Q: The site on this HEPN domain protein from the TACK group is mostly helical, and it mixes greasy leucine and methionine side chains with serines and charged groups. How can a minibinder cover the first kind while accommodating the rest?

The target sequence is: MMEVKALLKEASDLKTRGSYAESFAILRRVLQLSFKLILSRLGIDAPYDSTLSLYHLIPIGLRPPIGERELEDFESKYMLSLSSGPLDPRSLEAGFEIAERVIHWAESIIKNKMESLEPQGFGGL

The starting binder is: SLSPEELAEEIRRMIREILRAEYGGFPRFFDRLVSLLEEALRRAEEEGELEEYKRRIEKMGRENAA

This is the structural model for those sequences.
Amino acid sequence: MMEVKALLKEASDLKTRGSYAESFAILRRVLQLSFKLILSRLGIDAPYDSTLSLYHLIPIGLRPPIGERELEDFESKYMLSLSSGPLDPRSLEAGFEIAERVIHWAESIIKNKMESLEPQGFGGL
Amino acid sequence: SLSPEELAEEIRRMIREILRAEYGGFPRFFDRLVSLLEEALRRAEEEGELEEYKRRIEKMGRENAA
């Protein structure tokens, strides 16, 4: 989780400097790493970097407090930022809100699951 | 070199190839994303910026290849 929080700070610094597309790209890495970390704790090795693919691998009862449509909108804005020019500031702000929810969600699972995790015991979640 | 129309067609093929590798398992989202990128392609063609747009699509493809 320290690496993910450091990325969030880097994204915030980039936003302050007006580097919105780079800031958003860091936010996408925050989501990817958070999802991969949780999936790894569940014993799921995820070969994809797509936030959408990773989200769907998370068991439905454990998913972060973001909707699939909300995540699709995030992913499409990332792809457009790579191809089509400047990112709208409101889209960047929504990206930060999503990233913060995902970070808090991942922290909660790691703290609680590490203390109570049974080997191979996620079937009851 | 390629005409603007030929270059646009090449970029359209590149878009689909890149996106299919990652989003082929999500057909509704794949189609939506292709439509968004092809709209941006049309704007780039109208503004004479196809070579720059191609470079951005190539970069997008490299960043999505893990």

A: Each mutant tests part of that problem against the working design, the best sequence so far. All structures and outcomes here are a structural model's predictions, plausible but unconfirmed by measurement.

Q: What does Y23D do? In the binder's first helix, Tyr23 hydrogen-bonds to target Arg28 and Glu75 and rests against Glu75 and Met79.

A: It is expected to hurt badly, and no reliable bound arrangement emerges. Aspartate probably fails to cover Met79 while bringing negative charge near Glu75.

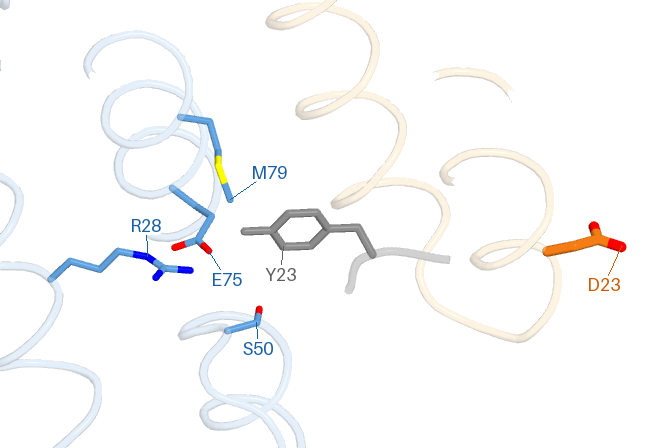
Y23D overlaid on the starting pose near Arg28, Ser50, Glu75 and Met79, with the old side chain gray, the new one orange and target residues blue. Throughout, dashed lines are the polar contacts of just the one model drawn; the text counts only contacts that most of the models share.

Q: And A40E? Ala40, in the binder's second helix, only grazes target Ser84.

A: This is expected to help, so it enters the working design. Glu40 lies against Ser84 and hydrogen-bonds to both target Ser83 and Ser84. Its reach and carboxylate likely suit hydroxyls that alanine cannot engage.

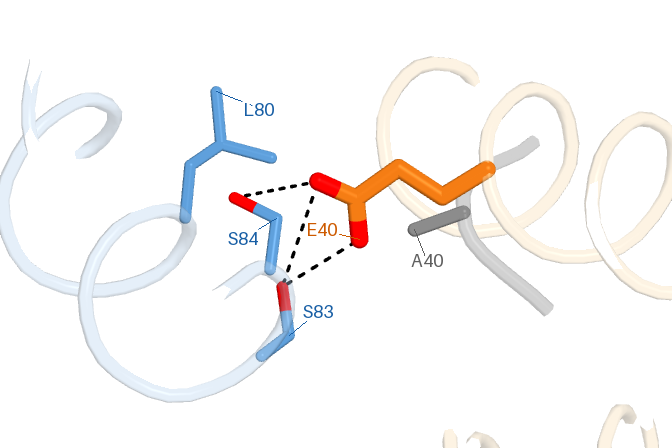
A40E beside target Leu80, Ser83 and Ser84.

Q: The binder's loop residue Phe26 sits against target Leu52, Ser53 and His56. What about F26I?

A: The mutation is expected to hurt and is dropped. Isoleucine keeps Leu52 and His56 but misses Ser53, and binder Glu22 loses its salt bridge to target Arg28 amid nearby shifts. A broad ring seems to cover this patch better.

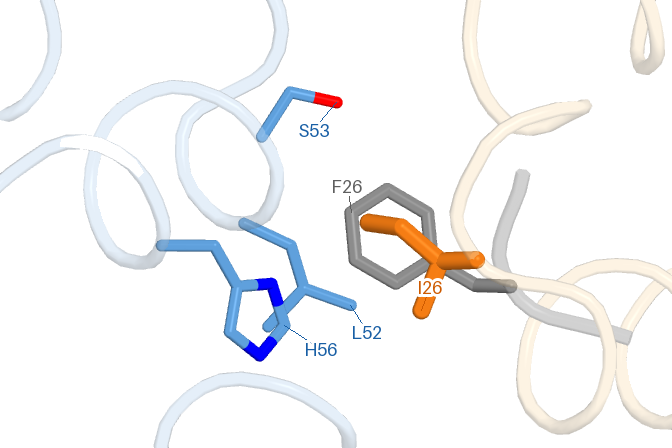
F26I with target Leu52, Ser53 and His56.

Q: Take Y23R+E40M. Binder Tyr23 now touches target Leu52, Glu75 and Met79, hydrogen-bonding to Glu75, while binder Glu40 bonds to target Ser83 and Ser84.

A: Together they are expected to hurt severely, leaving no dependable pose. The pair removes both a ring and a hydrogen-bond acceptor, and either loss could matter.

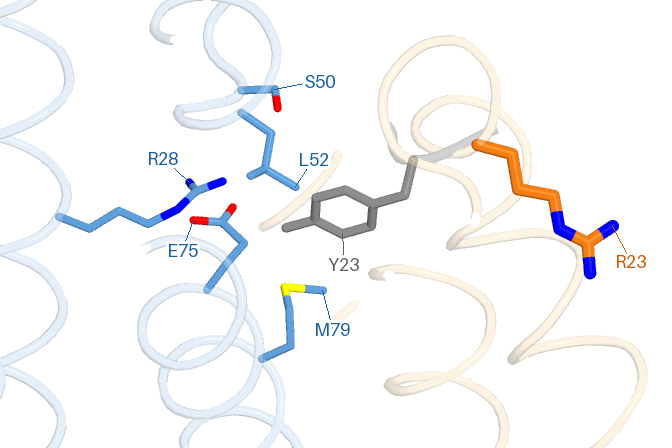
Y23R overlaid on the working design's pose, with target Arg28, Ser50, Leu52, Glu75 and Met79.

Q: How about F29Y+L37A in the binder's second helix? Phe29 nestles among target Leu52, Glu72, Glu75 and Ser76, and Leu37 brushes target Leu80 and Ser83.

A: Expect this pair to hurt greatly; the binder cannot be placed with confidence. The added hydroxyl may crowd its surroundings, or alanine may leave a gap, but the effects cannot be separated.

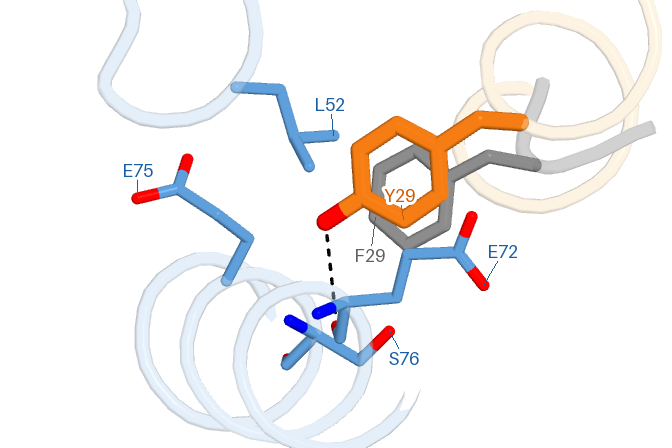
F29Y amid target Leu52, Glu72, Glu75 and Ser76.

Q: What happens with Y23N, replacing the binder tyrosine that meets target Leu52, Glu75 and Met79?

A: It is expected to hurt heavily, with no trustworthy pose. Asparagine is neutral, so charge alone cannot explain the trouble here. Every replacement tried lacks tyrosine's ring and hydroxyl, which suggests that their packing and bonding matter.

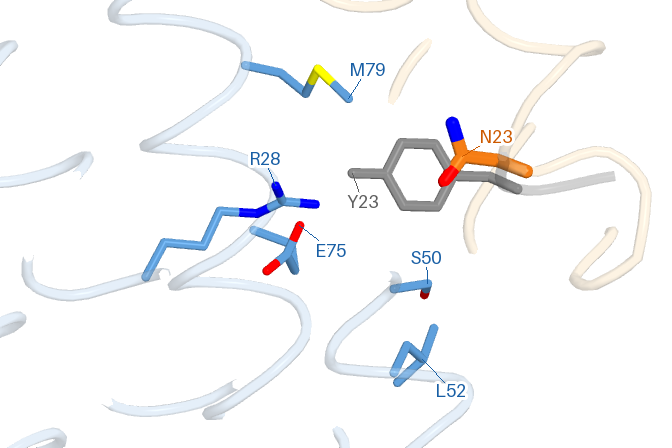
Y23N overlaid on the working design's pose, with target Arg28, Ser50, Leu52, Glu75 and Met79.

Q: Binder Leu37 makes only glancing contact with target Leu80 and Ser83. What does L37N bring?

A: The swap is expected to hurt. Asn37 gains a hydrogen bond to Ser83, but binder Glu40 loses its own to that serine. The likely result is a traded bond and a polar group beside greasy Leu80.

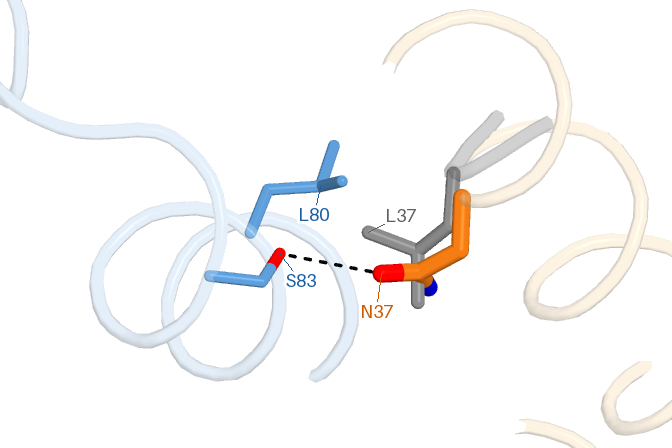
L37N near target Leu80 and Ser83.

Q: And F29Q, at the binder ring surrounded by target Leu52, Glu72, Glu75 and Ser76?

A: Glutamine is expected to hurt. It still touches Leu52 and Glu72, and hydrogen-bonds to Ser76 and the Glu72 backbone, but no longer packs against Glu75 or Ser76. The binder's own Arg28 also pairs with target Glu72 while nearing positively charged target Arg69. The new polar contacts apparently do not repay the lost ring.

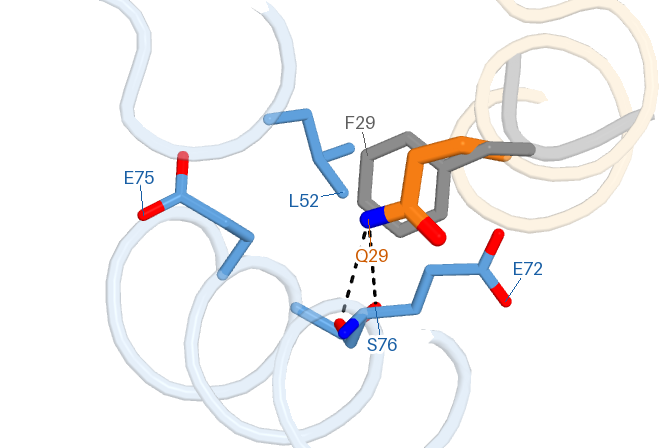
F29Q with target Leu52, Glu72, Glu75 and Ser76.

Q: Leu36, in the binder's second helix, leans on target Leu80. What about L36A?

A: It is expected to make little difference, and the working design keeps leucine. Alanine still touches Leu80, and binder Leu37 now packs there too, perhaps compensating.

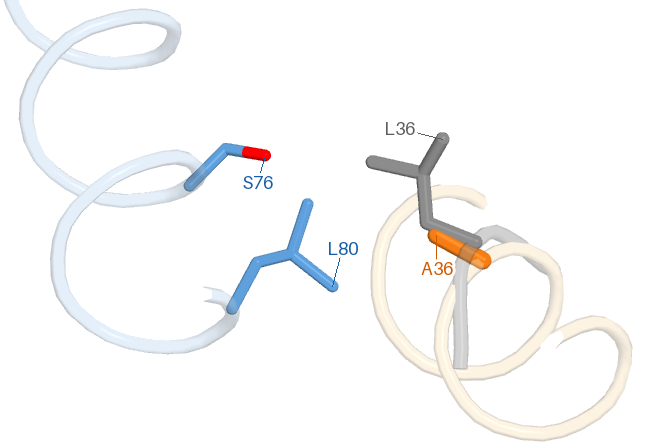
L36A beside target Ser76 and Leu80.

Q: In the binder's third helix, Met60 lies against target Met79 and Leu82. How does M60F fare?

A: This one is expected to hurt considerably. Phenylalanine keeps both partners, yet binder Phe29 loses target Ser76, Leu36 loses target Leu80, and Glu40 loses its bond to target Ser83. A rigid ring may lever the second helix away where flexible methionine fits.

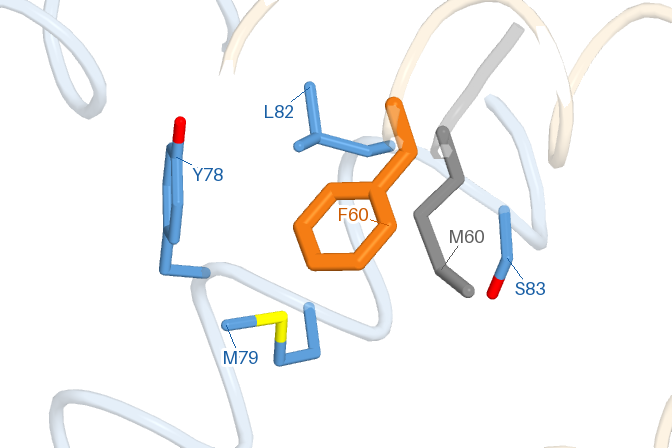
M60F near target Tyr78, Met79, Leu82 and Ser83.

Q: What of R32I? Arg32, in the binder's second helix, forms salt bridges with target Glu72 and Asp73, though target Arg69 is close.

A: The change is expected to hurt. Isoleucine finds no lasting partner on the target. Pairing with the acids evidently outweighs any repulsion from Arg69.

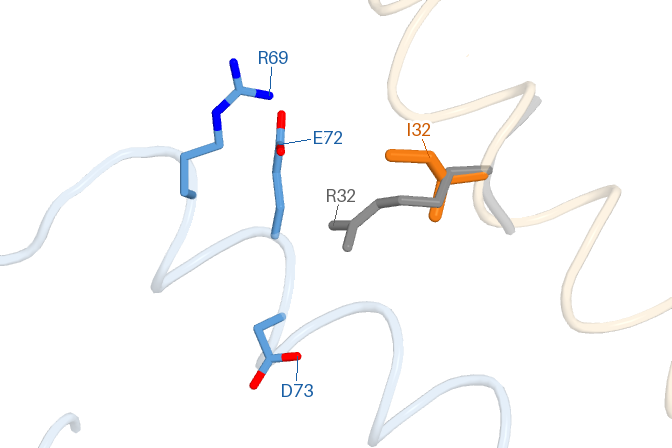
R32I with target Arg69, Glu72 and Asp73.

Q: Back in the binder's loop, what does F26N do to the ring's contact with target Leu52, Ser53 and His56?

A: Asparagine is expected to hurt. It merely skims Leu52, His56 and Glu72 on the target. Binder Tyr23 also loses target Leu52, and binder Arg56 loses a bond to the target's Ser83 backbone. As with isoleucine, reduced coverage is the likely cause.

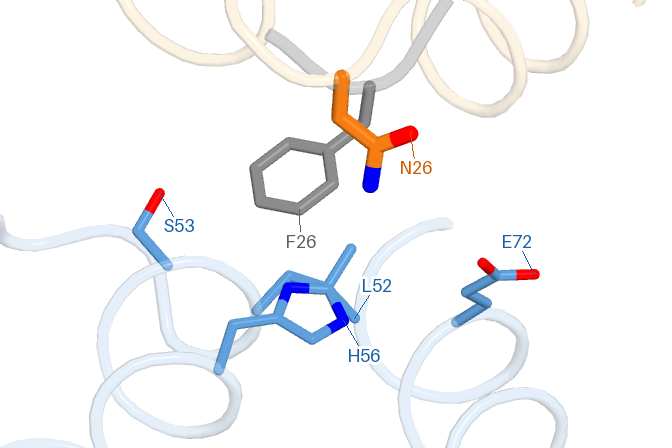
F26N near target Leu52, Ser53, His56 and Glu72.

Q: Leu33, in the binder's second helix, contacts target Ser76 and Met79. What is the outlook for L33F?

A: It is expected to hurt sharply, and no convincing complex forms. The space against the target helix is probably too tight for a ring.

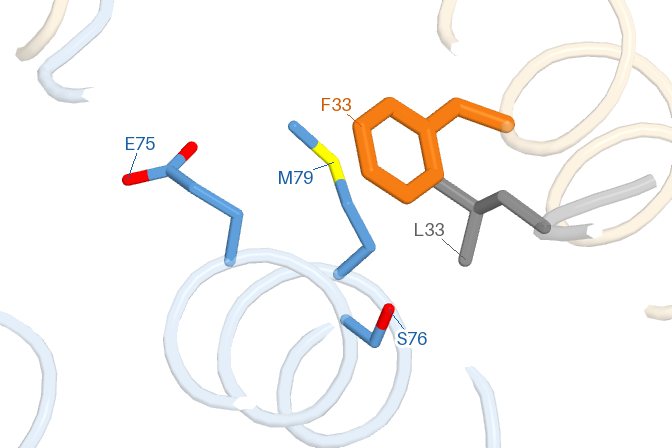
L33F with target Glu75, Ser76 and Met79.

Q: And L37F, where the binder's leucine scarcely reaches target Leu80 and Ser83?

A: That is expected to help, and Phe37 joins Glu40 in the working design. The ring settles against target Met79 and Leu80, likely filling nonpolar space that leucine leaves open.

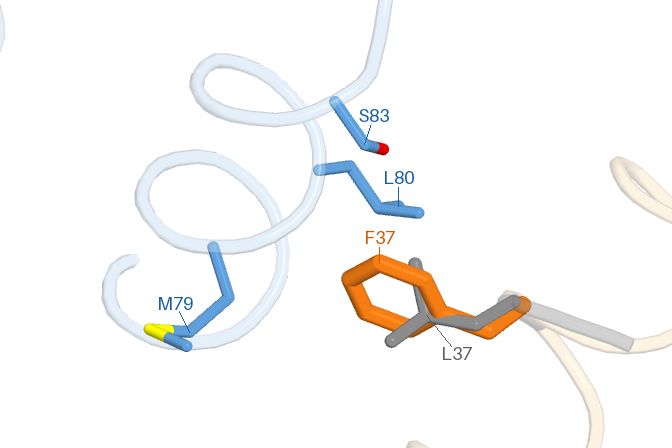
L37F beside target Met79, Leu80 and Ser83.

Q: Consider E22K+E63V. Glu22, in the binder's first helix, touches target Ser50 and forms a salt bridge with target Arg28, but sits near target Glu75. Glu63, in its third helix, hardly meets target Leu82.

A: The pair is expected to help, and both are carried forward. Lys22 keeps Ser50, shedding the salt bridge and the like-charge encounter, while Val63 packs against Leu82. Binder Tyr23 loses target Leu52 and a bond to target Arg28, and binder Arg56 loses its Ser83 backbone bond. Relieved repulsion or added nonpolar contact could outweigh these losses, but neither mutation can be credited alone.

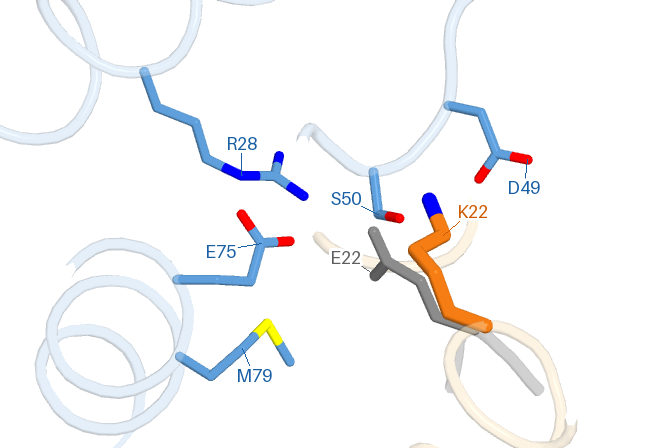
E22K with target Arg28, Asp49, Ser50, Glu75 and Met79.

Q: Arg56, in the binder's third helix, rests on target Ser83. What does R56E do?

A: Reversing the charge is expected to hurt a great deal. Glutamate still touches Ser83, so the contacts do not explain the result.

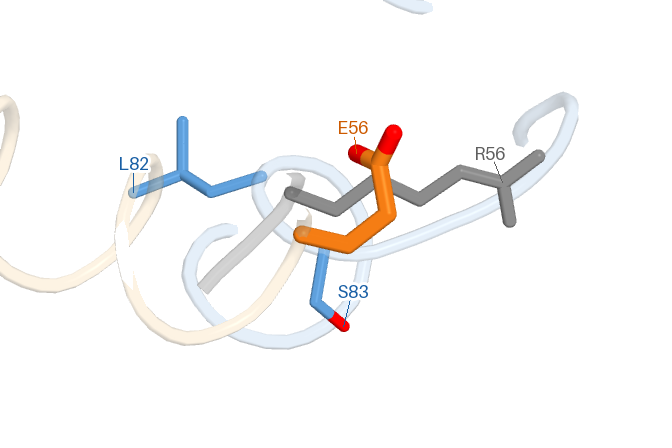
R56E near target Leu82 and Ser83.

Q: What about F37W, at the binder ring now covering target Met79 and Leu80?

A: Tryptophan is expected to hurt substantially. It keeps both contacts and hydrogen-bonds to target Ser83, whose backbone bonds again to binder Arg56. However, binder Leu33 loses Met79, suggesting that the larger ring overfills the space and displaces a neighbor.

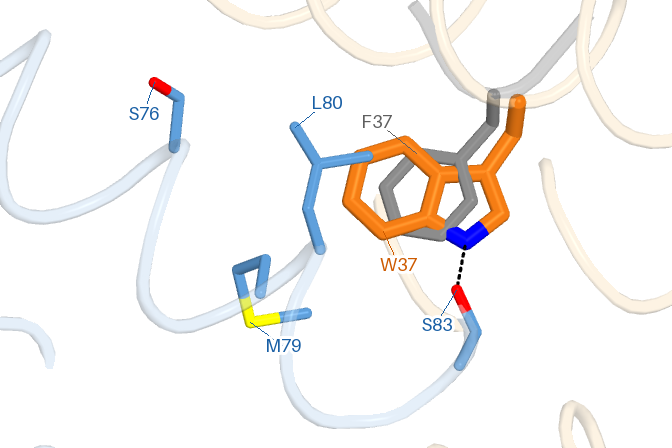
F37W with target Ser76, Met79, Leu80 and Ser83.

Q: And M60Y, replacing the binder methionine against target Met79 and Leu82?

A: Expect it to hurt badly. Tyrosine retains both partners, but binder Val63 loses Leu82 and binder Asn64 loses Met79. Like phenylalanine here, the ring seems to hold its own contacts at other residues' expense.

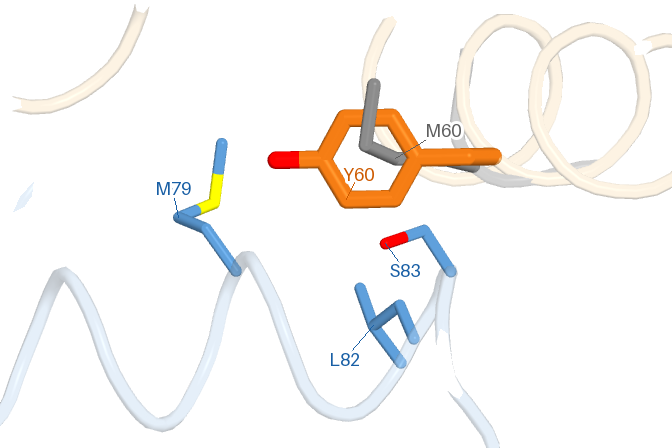
M60Y beside target Met79, Leu82 and Ser83.

Q: Which design comes out best overall?

A: The one carrying E22K+L37F+A40E+E63V, which is predicted to be far better than the start and has a confidently modelled interface.

Its sequence is: SLSPEELAEEIRRMIREILRAKYGGFPRFFDRLVSLFEEELRRAEEEGELEEYKRRIEKMGRVNAA

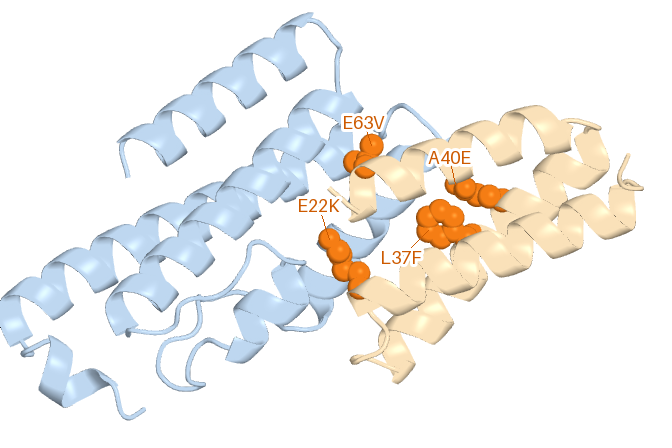
The whole final complex, with the target pale blue, the binder pale orange and side chains that differ from the start as orange spheres.

Q: What does this target want from a binder?

A: The predictions favor closely fitted nonpolar coverage around target Met79, Leu80 and Leu82. On the binder, that means leucine at 33, phenylalanine at 37 and flexible methionine at 60, while position 36 tolerates alanine. Toward target Leu52 and Glu75, they favor binder rings: tyrosine at 23 and phenylalanine at 26 and 29.

Polar groups do best with matching partners, with binder Arg32 facing the target's acids and binder Glu40 reaching target Ser83 and Ser84. Binder Arg56 is preferred over glutamate, and Lys22 and Val63 are supported only as a pair.

The changes to avoid are rings at 33 or 60, tryptophan at 37, and small or polar replacements for the binder's rings, even when they add hydrogen bonds.